Reading the interface between a nanobody and a bacterial protein

Our starting design is a 118-residue nanobody set against the strands and neighbouring helices of a bacterial virulence factor domain-containing protein, possibly a single domain of a longer chain.

Target: MATYQILYWGHLPMRVRATDINGQKYAELSPRFMEAMNRASKLHGMDGTVMFRWGPPQEREGTAEEVLAQVIKELDEKFPDEIPLTPPEE

Starting design: QVQLVESGGGLVQAGGSLRLSCAASGSIDSIFFMGWYRQAPGKQRDFLAVINSASNTSYADSVKGRFTISRDNAKNTAYLQMNSLKVEDTAVYYCAAVSDDDNTFDYWGQGTQVTVSS

Predicted starting complex, target first:
């Protein structure tokens, strides 16, 4: 059992952290998310750092390493290859 | 808390090269981006390059092919290799880091001057 959180910049996942009894680990999303953030930052000016926030803590069976891999894969598959610069509409 | 110290700035002839360094210290375990920005007199601060902890990089179009960002995770240091420098590259160069270990996500160095002479 591990607890994990997704770090967002606006609507874009950037990083995942997961904690189990052995400690905390991190994993990064694929480069296209960072590239989308950089393009979107130009649309919002130089102070894009205020857009970072942690999502809510969630729990999942597995080690921190296993949960990180699963969540990264799921997030990567959730977004199209060309990432929208604005949040998707409901 | 994270502290960033830039080094490697100076005076260089057009067409020349410089390598900037940014050493991070303090609460460094949660740094996931390191990047470089610059600000010329009378202009807004411009993004140049960013590297994440997995060594994935992204560059501003104005510097692609001339500038290379790299990172030594063991030393918590980012580097900016600047080649084929032009007079318009003259600016104060700032290192920045994004950390997720507190409510403050971004940290900035004090800047290092780069002057490119014709």
């Amino acid at each position: 059992m591990a607890t994990y959180q997704i770090l967002y910049w606006g609507h874009l996942p950037m990083r995942v952290r997961a904690t189990d009894i052995n400690g905390q680990k991190y994993a990064e999303l694929s480069p296209r998310f960072m590239e989308a953030m950089n393009r979107a930052s130009k649309l919002h000016g130089m102070d894009g750092t205020v857009m970072f926030r942690w999502g809510p803590p969630q729990e999942r069976e597995g080690t921190a390493e296993e949960v990180l891999a699963q969540v990264i894969k799921e997030l990567d598959e959730k977004f199209p290859d060309e990432i929208p610069l604005t949040p998707p509409e409901e | 808390q994270v502290q960033l110290v830039e080094s490697g700035g100076g005076l260089v002839q057009a067409g020349g090269s410089l390598r900037l360094s940014c050493a991070a210290s303090g609460s460094i375990d949660s740094i996931f981006f390191m990047g470089w920005y610059r600000q010329a007199p009378g202009k807004q601060r411009d993004f140049l390059a960013v590297i994440n902890s997995a060594s994935n990089t992204s560059y501003a179009d104005s510097v692609k092919g001339r500038f290379t960002i790299s990172r030594d995770n063991a030393k918590n240091t980012a580097y900016l290799q600047m080649n084929s420098l032009k007079v318009e590259d003259t600016a104060v160069y700032y290192c920045a880091a994004v950390s997720d270990d507190d409510n403050t996500f971004d940290y900035w160095g004090q800047g290092t001057q780069v002057t490119v002479s014709s």

Numbering runs sequentially along each chain, with no antibody scheme. Every structure here is computed, and every verdict on binding comes from a prediction of the interface, with nothing measured.

In the binder's CDR1, F32 rests on target L7, R15 and F52, while F33 lies against target M14, M34, M37 and F52. From CDR2, S53 and S58 hydrogen-bond to target E28 and N38, and V50 and N56 meet target M34 and P31. In CDR3, D100 forms a salt bridge with target R15, and F105 covers target L7, F52 and W54. This is our first working design, and mutations always refer to the binder.

What happens with S53P/N103D, one mutation in CDR2 and one in CDR3?

Prediction: The candidate comes out ahead and becomes the working design. Binder P53 trades serine's hydrogen bond for packing against target E28, joined by binder A54, while binder F47 and V50 lose their packing on target N38 and M34. Position 103 has no lasting contact either way. Proline may steady the loop, but we cannot separate the two mutations.

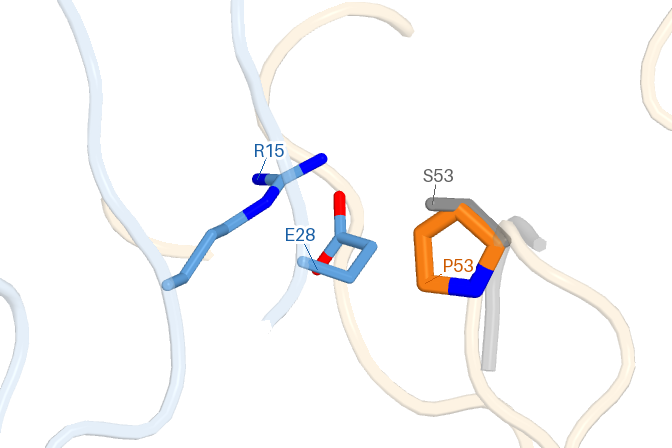
S53P beside target R15 and E28, with the old side chain gray, the new one orange and target residues blue. These views use one predicted model apiece and draw its polar contacts as dashes; the text goes by what most predictions agree on, which may be fewer bonds.

Suppose we enlarge a CDR1 ring with F32W?

Prediction: This falls behind, and we keep phenylalanine. Binder F32 lies against target L7, M14, R15, E28 and F52, whereas the tryptophan candidate has no reliable placement. We therefore have no new contacts to explain the loss.

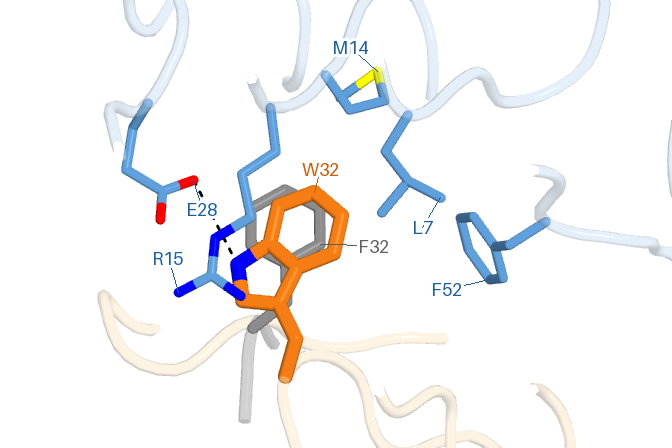
F32W with target L7, M14, R15, E28 and F52.

And F33L, which trims the ring next door?

Prediction: Leucine comes out ahead and is carried forward. Binder L33 keeps target F52 but gives up M34 and M37. Meanwhile, binder D102 gains a salt bridge to target R17, and binder F105 gains packing on target W54. A smaller hydrophobic side chain may let CDR3 settle closer to the strands.

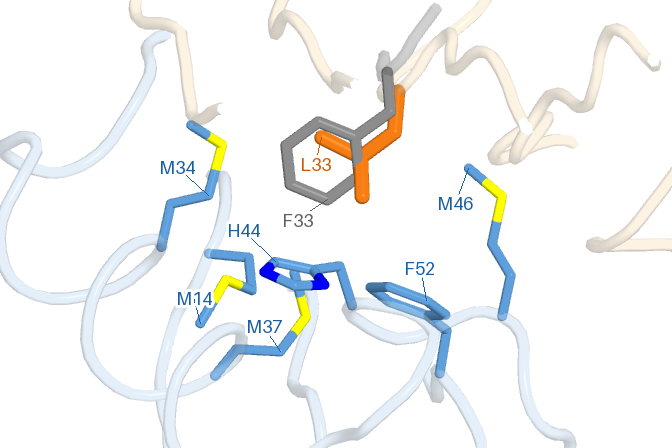
F33L among target M14, M34, M37, H44, M46 and F52.

What about I31K/L33G, both in CDR1?

Prediction: The pair lands far behind and is dropped. In the working design, I31 grazes target R15 and L33 leans on target F52; the candidate cannot be placed with confidence. Lysine brings positive charge near an arginine, and glycine removes a hydrophobic side chain, so either could be responsible.

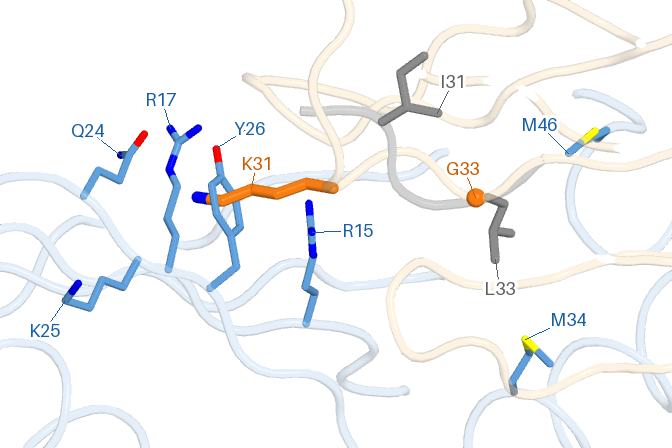
I31K/L33G laid onto the earlier design's pose, near target R15, Y26, M34 and M46.

How does A97M fare at the base of CDR3?

Prediction: It comes out behind, so alanine stays. Binder A97 only brushes target M46, and the longer methionine finds no steady partner. So small a change in contacts does little to explain the result.

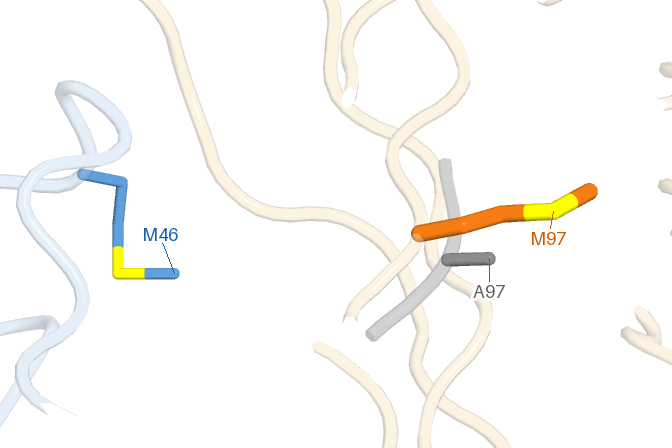
A97M near target M46.

What if we change three positions with F32M/S58D/F105L?

Prediction: The candidate trails by a wide margin and is set aside. Binder M32 preserves the packing on target L7, M14, R15 and F52, and D58 still hydrogen-bonds to target N38. But binder L105 loses phenylalanine's hold on target L7, F52, R53 and W54. Binder S30 also leaves target R15 and Y26, and the D102 salt bridge breaks. Uncovering the target's aromatic patch is a plausible cause, though not an isolated one.

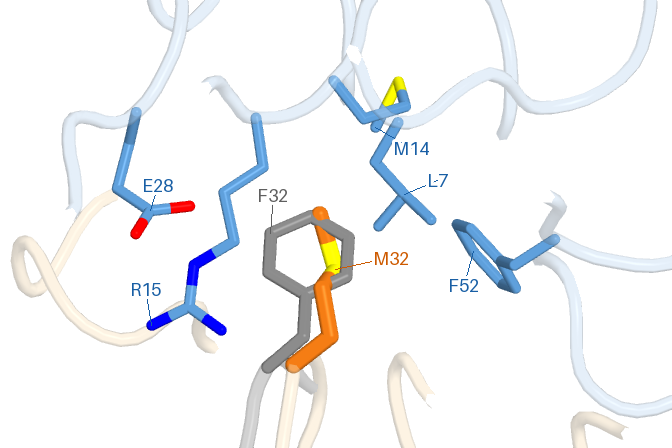
F32M with target L7, M14, R15, E28 and F52.

What comes of making two polar residues hydrophobic, with S30I/N52L?

Prediction: This ends far behind, with no dependable pose, and we discard it. Binder S30 normally hydrogen-bonds to target R15 and sits against Y26, while binder N52 touches target M34. Isoleucine cannot supply serine's hydroxyl, and leucine may fit poorly in asparagine's place. Either could matter.

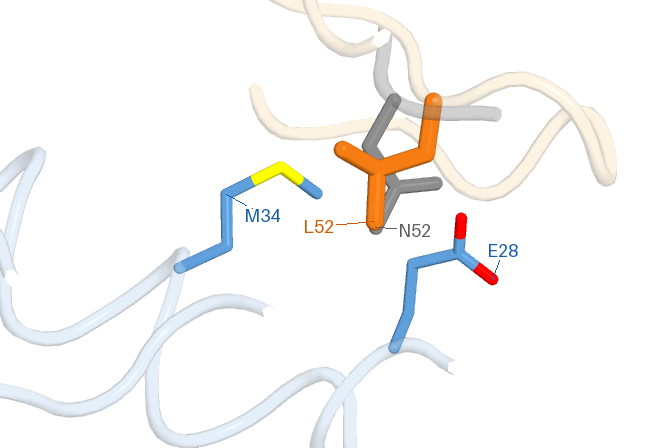
N52L beside target E28 and M34.

What does N56P do in CDR2?

Prediction: The working design stays far ahead. Its N56 rests against target P31, and with proline there the complex has no trustworthy arrangement. Proline restricts the backbone and removes its amide hydrogen, which may distort this part of the loop.

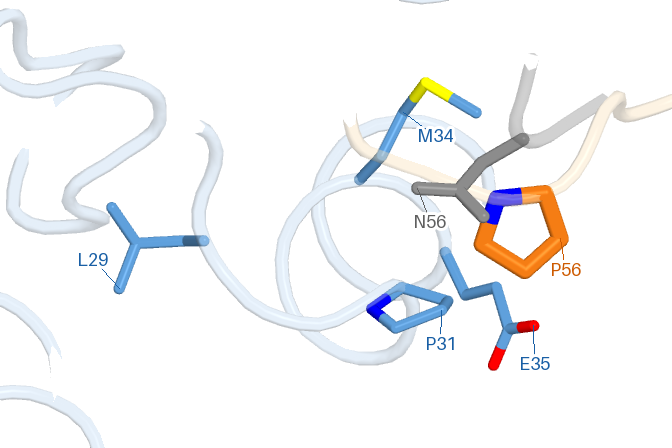
N56P laid onto the earlier design's pose, near target L29, P31, M34 and E35.

Where does P53N/F105Y leave us?

Prediction: It comes out far behind and is not kept. Binder N53 only skims target R15 and E28, where proline sat against E28, and Y105 has no steady contact with the patch phenylalanine covered. Binder S58 gains target M34, but the S30 contacts and D102 salt bridge vanish. As in the candidate with leucine at 105, the aromatic patch loses its partner, though again other changes share the suspicion.

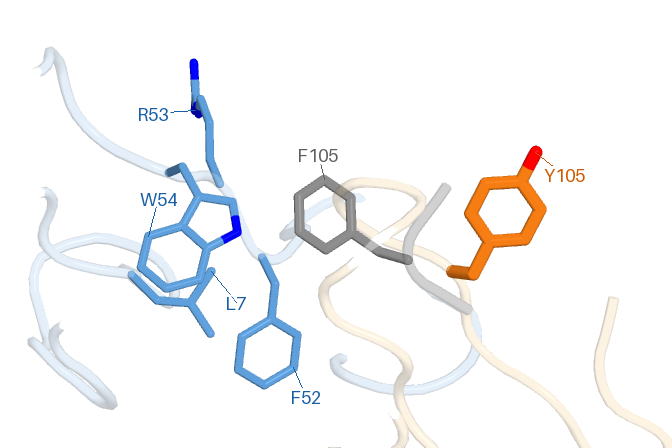
F105Y with target L7, F52, R53 and W54.

How about N52H by itself?

Prediction: Histidine puts the candidate far behind, so asparagine remains. Binder N52 contacts target M34, while the candidate has no convincing pose. Together with the earlier leucine, this suggests that the position needs asparagine's compact shape or its particular hydrogen bonding.

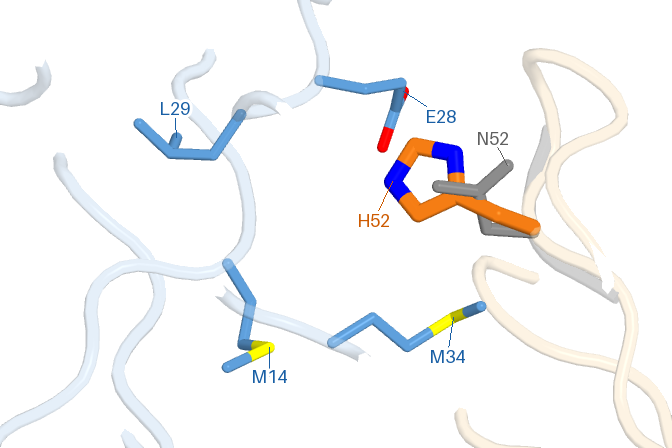
N52H laid onto the earlier design's pose, near target M14, E28, L29 and M34.

Suppose two hydrophobic side chains shrink, with F32V/V50A?

Prediction: The pair drops far behind, without a credible placement, and is rejected. Binder V50 only grazes target N38, whereas F32 spans target L7, M14, R15 and F52. Short, branched valine probably cannot cover that surface, although the alanine may contribute too.

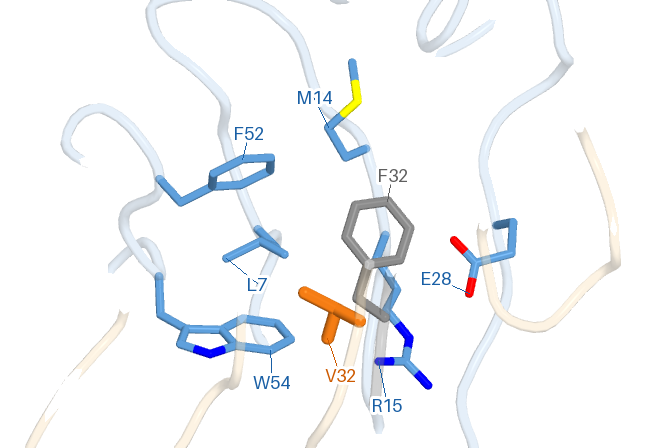
F32V with target L7, M14, R15, E28, F52 and W54.

What does F32A do alone?

Prediction: It too finishes far behind, and F32 stays. Of the ring's partners, alanine retains only target R15, and the binder shifts. Binder Y59 gains a backbone hydrogen bond to target N38, but S30 loses its contacts and F105 leaves target F52. Bulk at binder position 32 appears to help hold the whole pose.

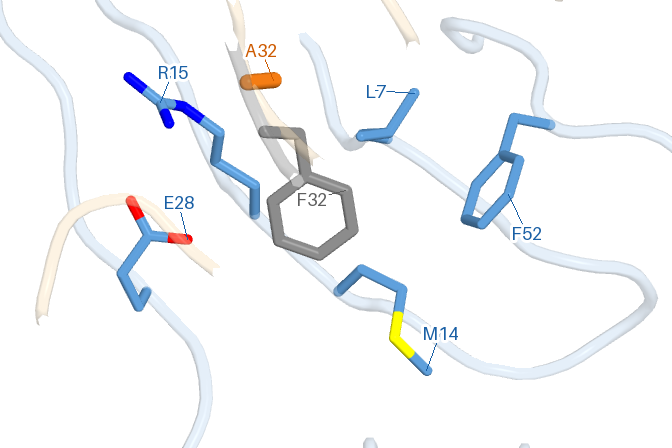
F32A with target L7, M14, R15, E28 and F52.

And a polar ring, F32H?

Prediction: The candidate is far behind and goes no further. Binder H32 still touches target L7, M14 and R15 and adds a hydrogen bond to E28, but it misses F52. The binder's S30 contacts and D102 salt bridge also go. The new bond apparently cannot replace a broader hydrophobic face.

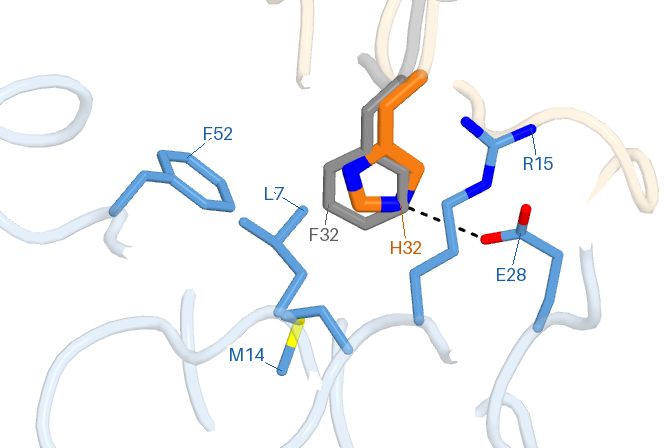
F32H with target L7, M14, R15, E28 and F52.

What happens when we pair two CDR1 mutations, I28T/F32W?

Prediction: This comes out behind, leaving the working design unchanged. Binder position 28 has no lasting contact before or after. W32 keeps phenylalanine's packing and hydrogen-bonds to target E28, and binder S58 gains a bond to target E35. Against that, binder S30 loses target R15 and Y26, and binder N52 loses target M34. The ring can evidently fit, so the cost may lie in the surrounding adjustments.

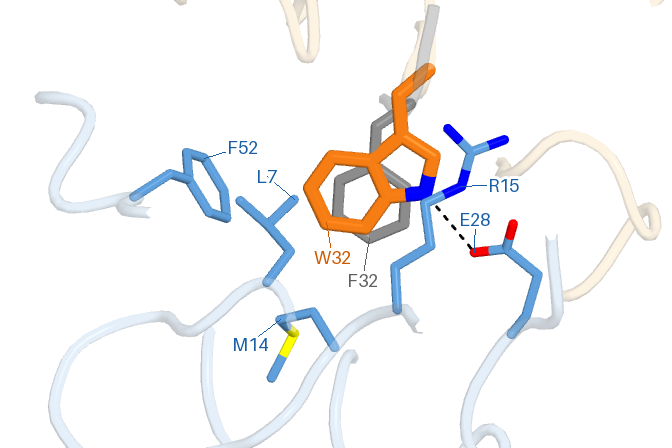
F32W, from I28T/F32W, with target L7, M14, R15, E28 and F52.

What does T104I bring to CDR3?

Prediction: Isoleucine moves ahead and joins the working design. Threonine had no steady contact, but binder I104 lies on target F52, R53 and W54. Binder D100 gains packing on target L7, and D101 a backbone hydrogen bond to target W54, while binder F105 withdraws from L7, F52 and W54. The patch changes hands, probably because an entirely hydrophobic side chain at 104 suits its aromatic rings.

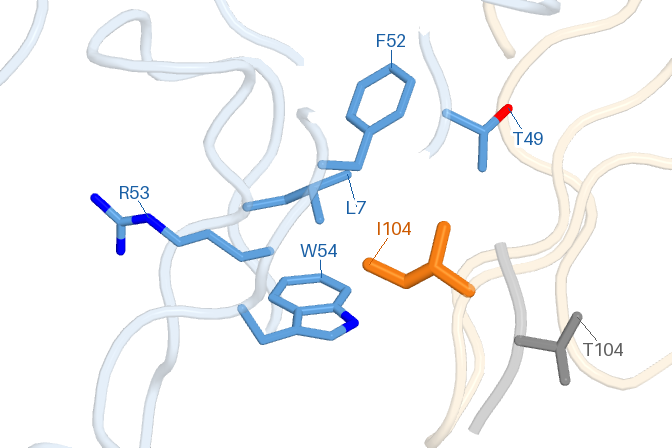
T104I with target L7, T49, F52, R53 and W54.

What if we lengthen an acid by one carbon, with D100E?

Prediction: The candidate comes out far behind, and aspartate is retained. Binder E100 keeps the salt bridge to target R15 and the contacts with W54, and adds packing and a hydrogen bond at Y26. It loses the packing on target L7 and the backbone hydrogen bond to R17. With charge unchanged, the likely issue is reach: the shorter acid may hold the loop closer to the strands.

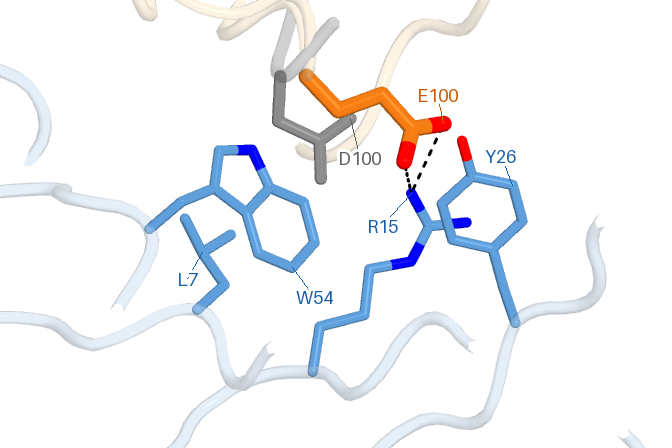
D100E with target L7, R15, Y26 and W54.

How does the combination F32W/G35R/D101G fare?

Prediction: It comes out ahead, and we adopt all three mutations. Binder W32 keeps the ring's packing and hydrogen-bonds to target E28. Binder G101 makes backbone hydrogen bonds to target R17 as well as W54, perhaps helped by glycine's flexibility. Binder R35 merely brushes target G48, as glycine brushed M46. Binder N52 moves from target M34 to E28, which P53 releases, and S58 bonds to target E35. Tryptophan fell behind in earlier settings, so the gain belongs to the combination in this one.

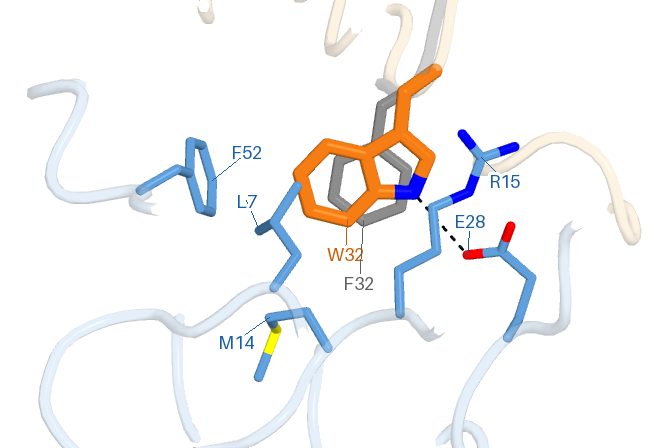
F32W, from F32W/G35R/D101G, with target L7, M14, R15, E28 and F52.

What about D100E/D102F in CDR3?

Prediction: The pair falls behind and is not adopted. Binder E100 forms salt bridges with target R15 and R17 and reaches Y26, but gives up packing on L7 and R15 and the backbone hydrogen bonds to R17 and W54. Binder F102 finds no steady partner where aspartate grazed target R17 and W54. This echoes D100E alone, suggesting that close fit matters more here than extra charge pairing.

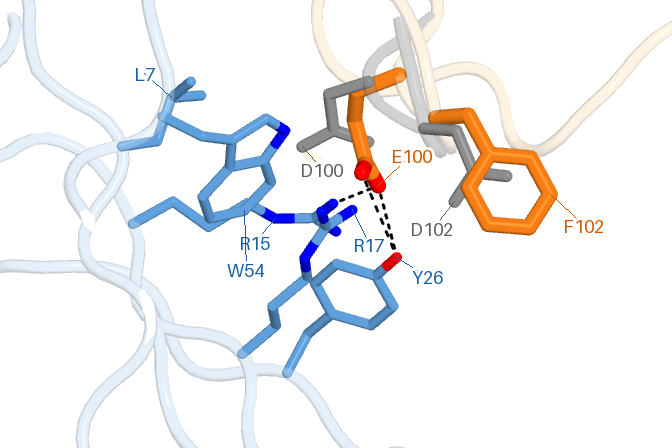
D100E/D102F with target L7, R15, R17, Y26 and W54.

The best design overall carries F32W/F33L/G35R/S53P/D101G/N103D/T104I. It comes out far ahead of the start in the prediction, with a confidently modelled interface.

Final design: QVQLVESGGGLVQAGGSLRLSCAASGSIDSIWLMRWYRQAPGKQRDFLAVINPASNTSYADSVKGRFTISRDNAKNTAYLQMNSLKVEDTAVYYCAAVSDGDDIFDYWGQGTQVTVSS

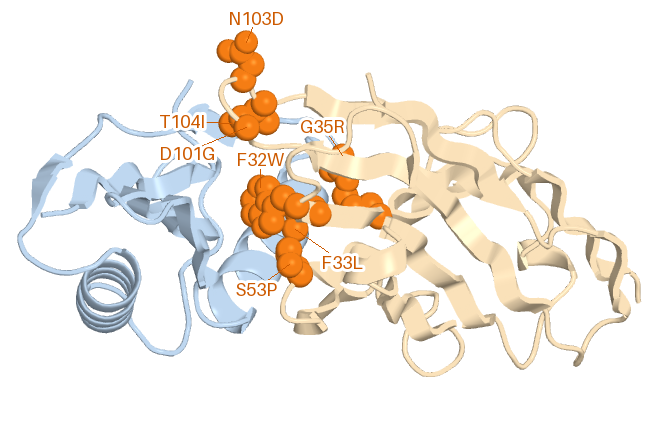
The whole final complex, with the target pale blue, the binder pale orange and side chains that differ from the start as orange spheres.

So what does this target want? The predictions favor hydrophobic cover over its strands. Binder position 32 calls for a large aromatic against target L7, M14, R15 and F52: phenylalanine, or tryptophan in the right company. Leucine at 33 and valine at 98 also meet target F52, and isoleucine at 104 extends the cover to target R53 and W54.

Beside that surface, the predictions favor a short acid at binder position 100, paired with target R15, and backbone hydrogen bonds from positions 100 and 101 to target R17 and W54. In CDR2, they favor keeping the binder's asparagines at 52 and 56, against target E28 and P31, while S58 bonds to target E35 and N38.

They disfavor small side chains or histidine at binder position 32, histidine at 52, proline at 56, methionine at 97 and glutamate at 100. An added hydrogen bond or salt bridge is a poor bargain in these models when it costs the close fit against the strands.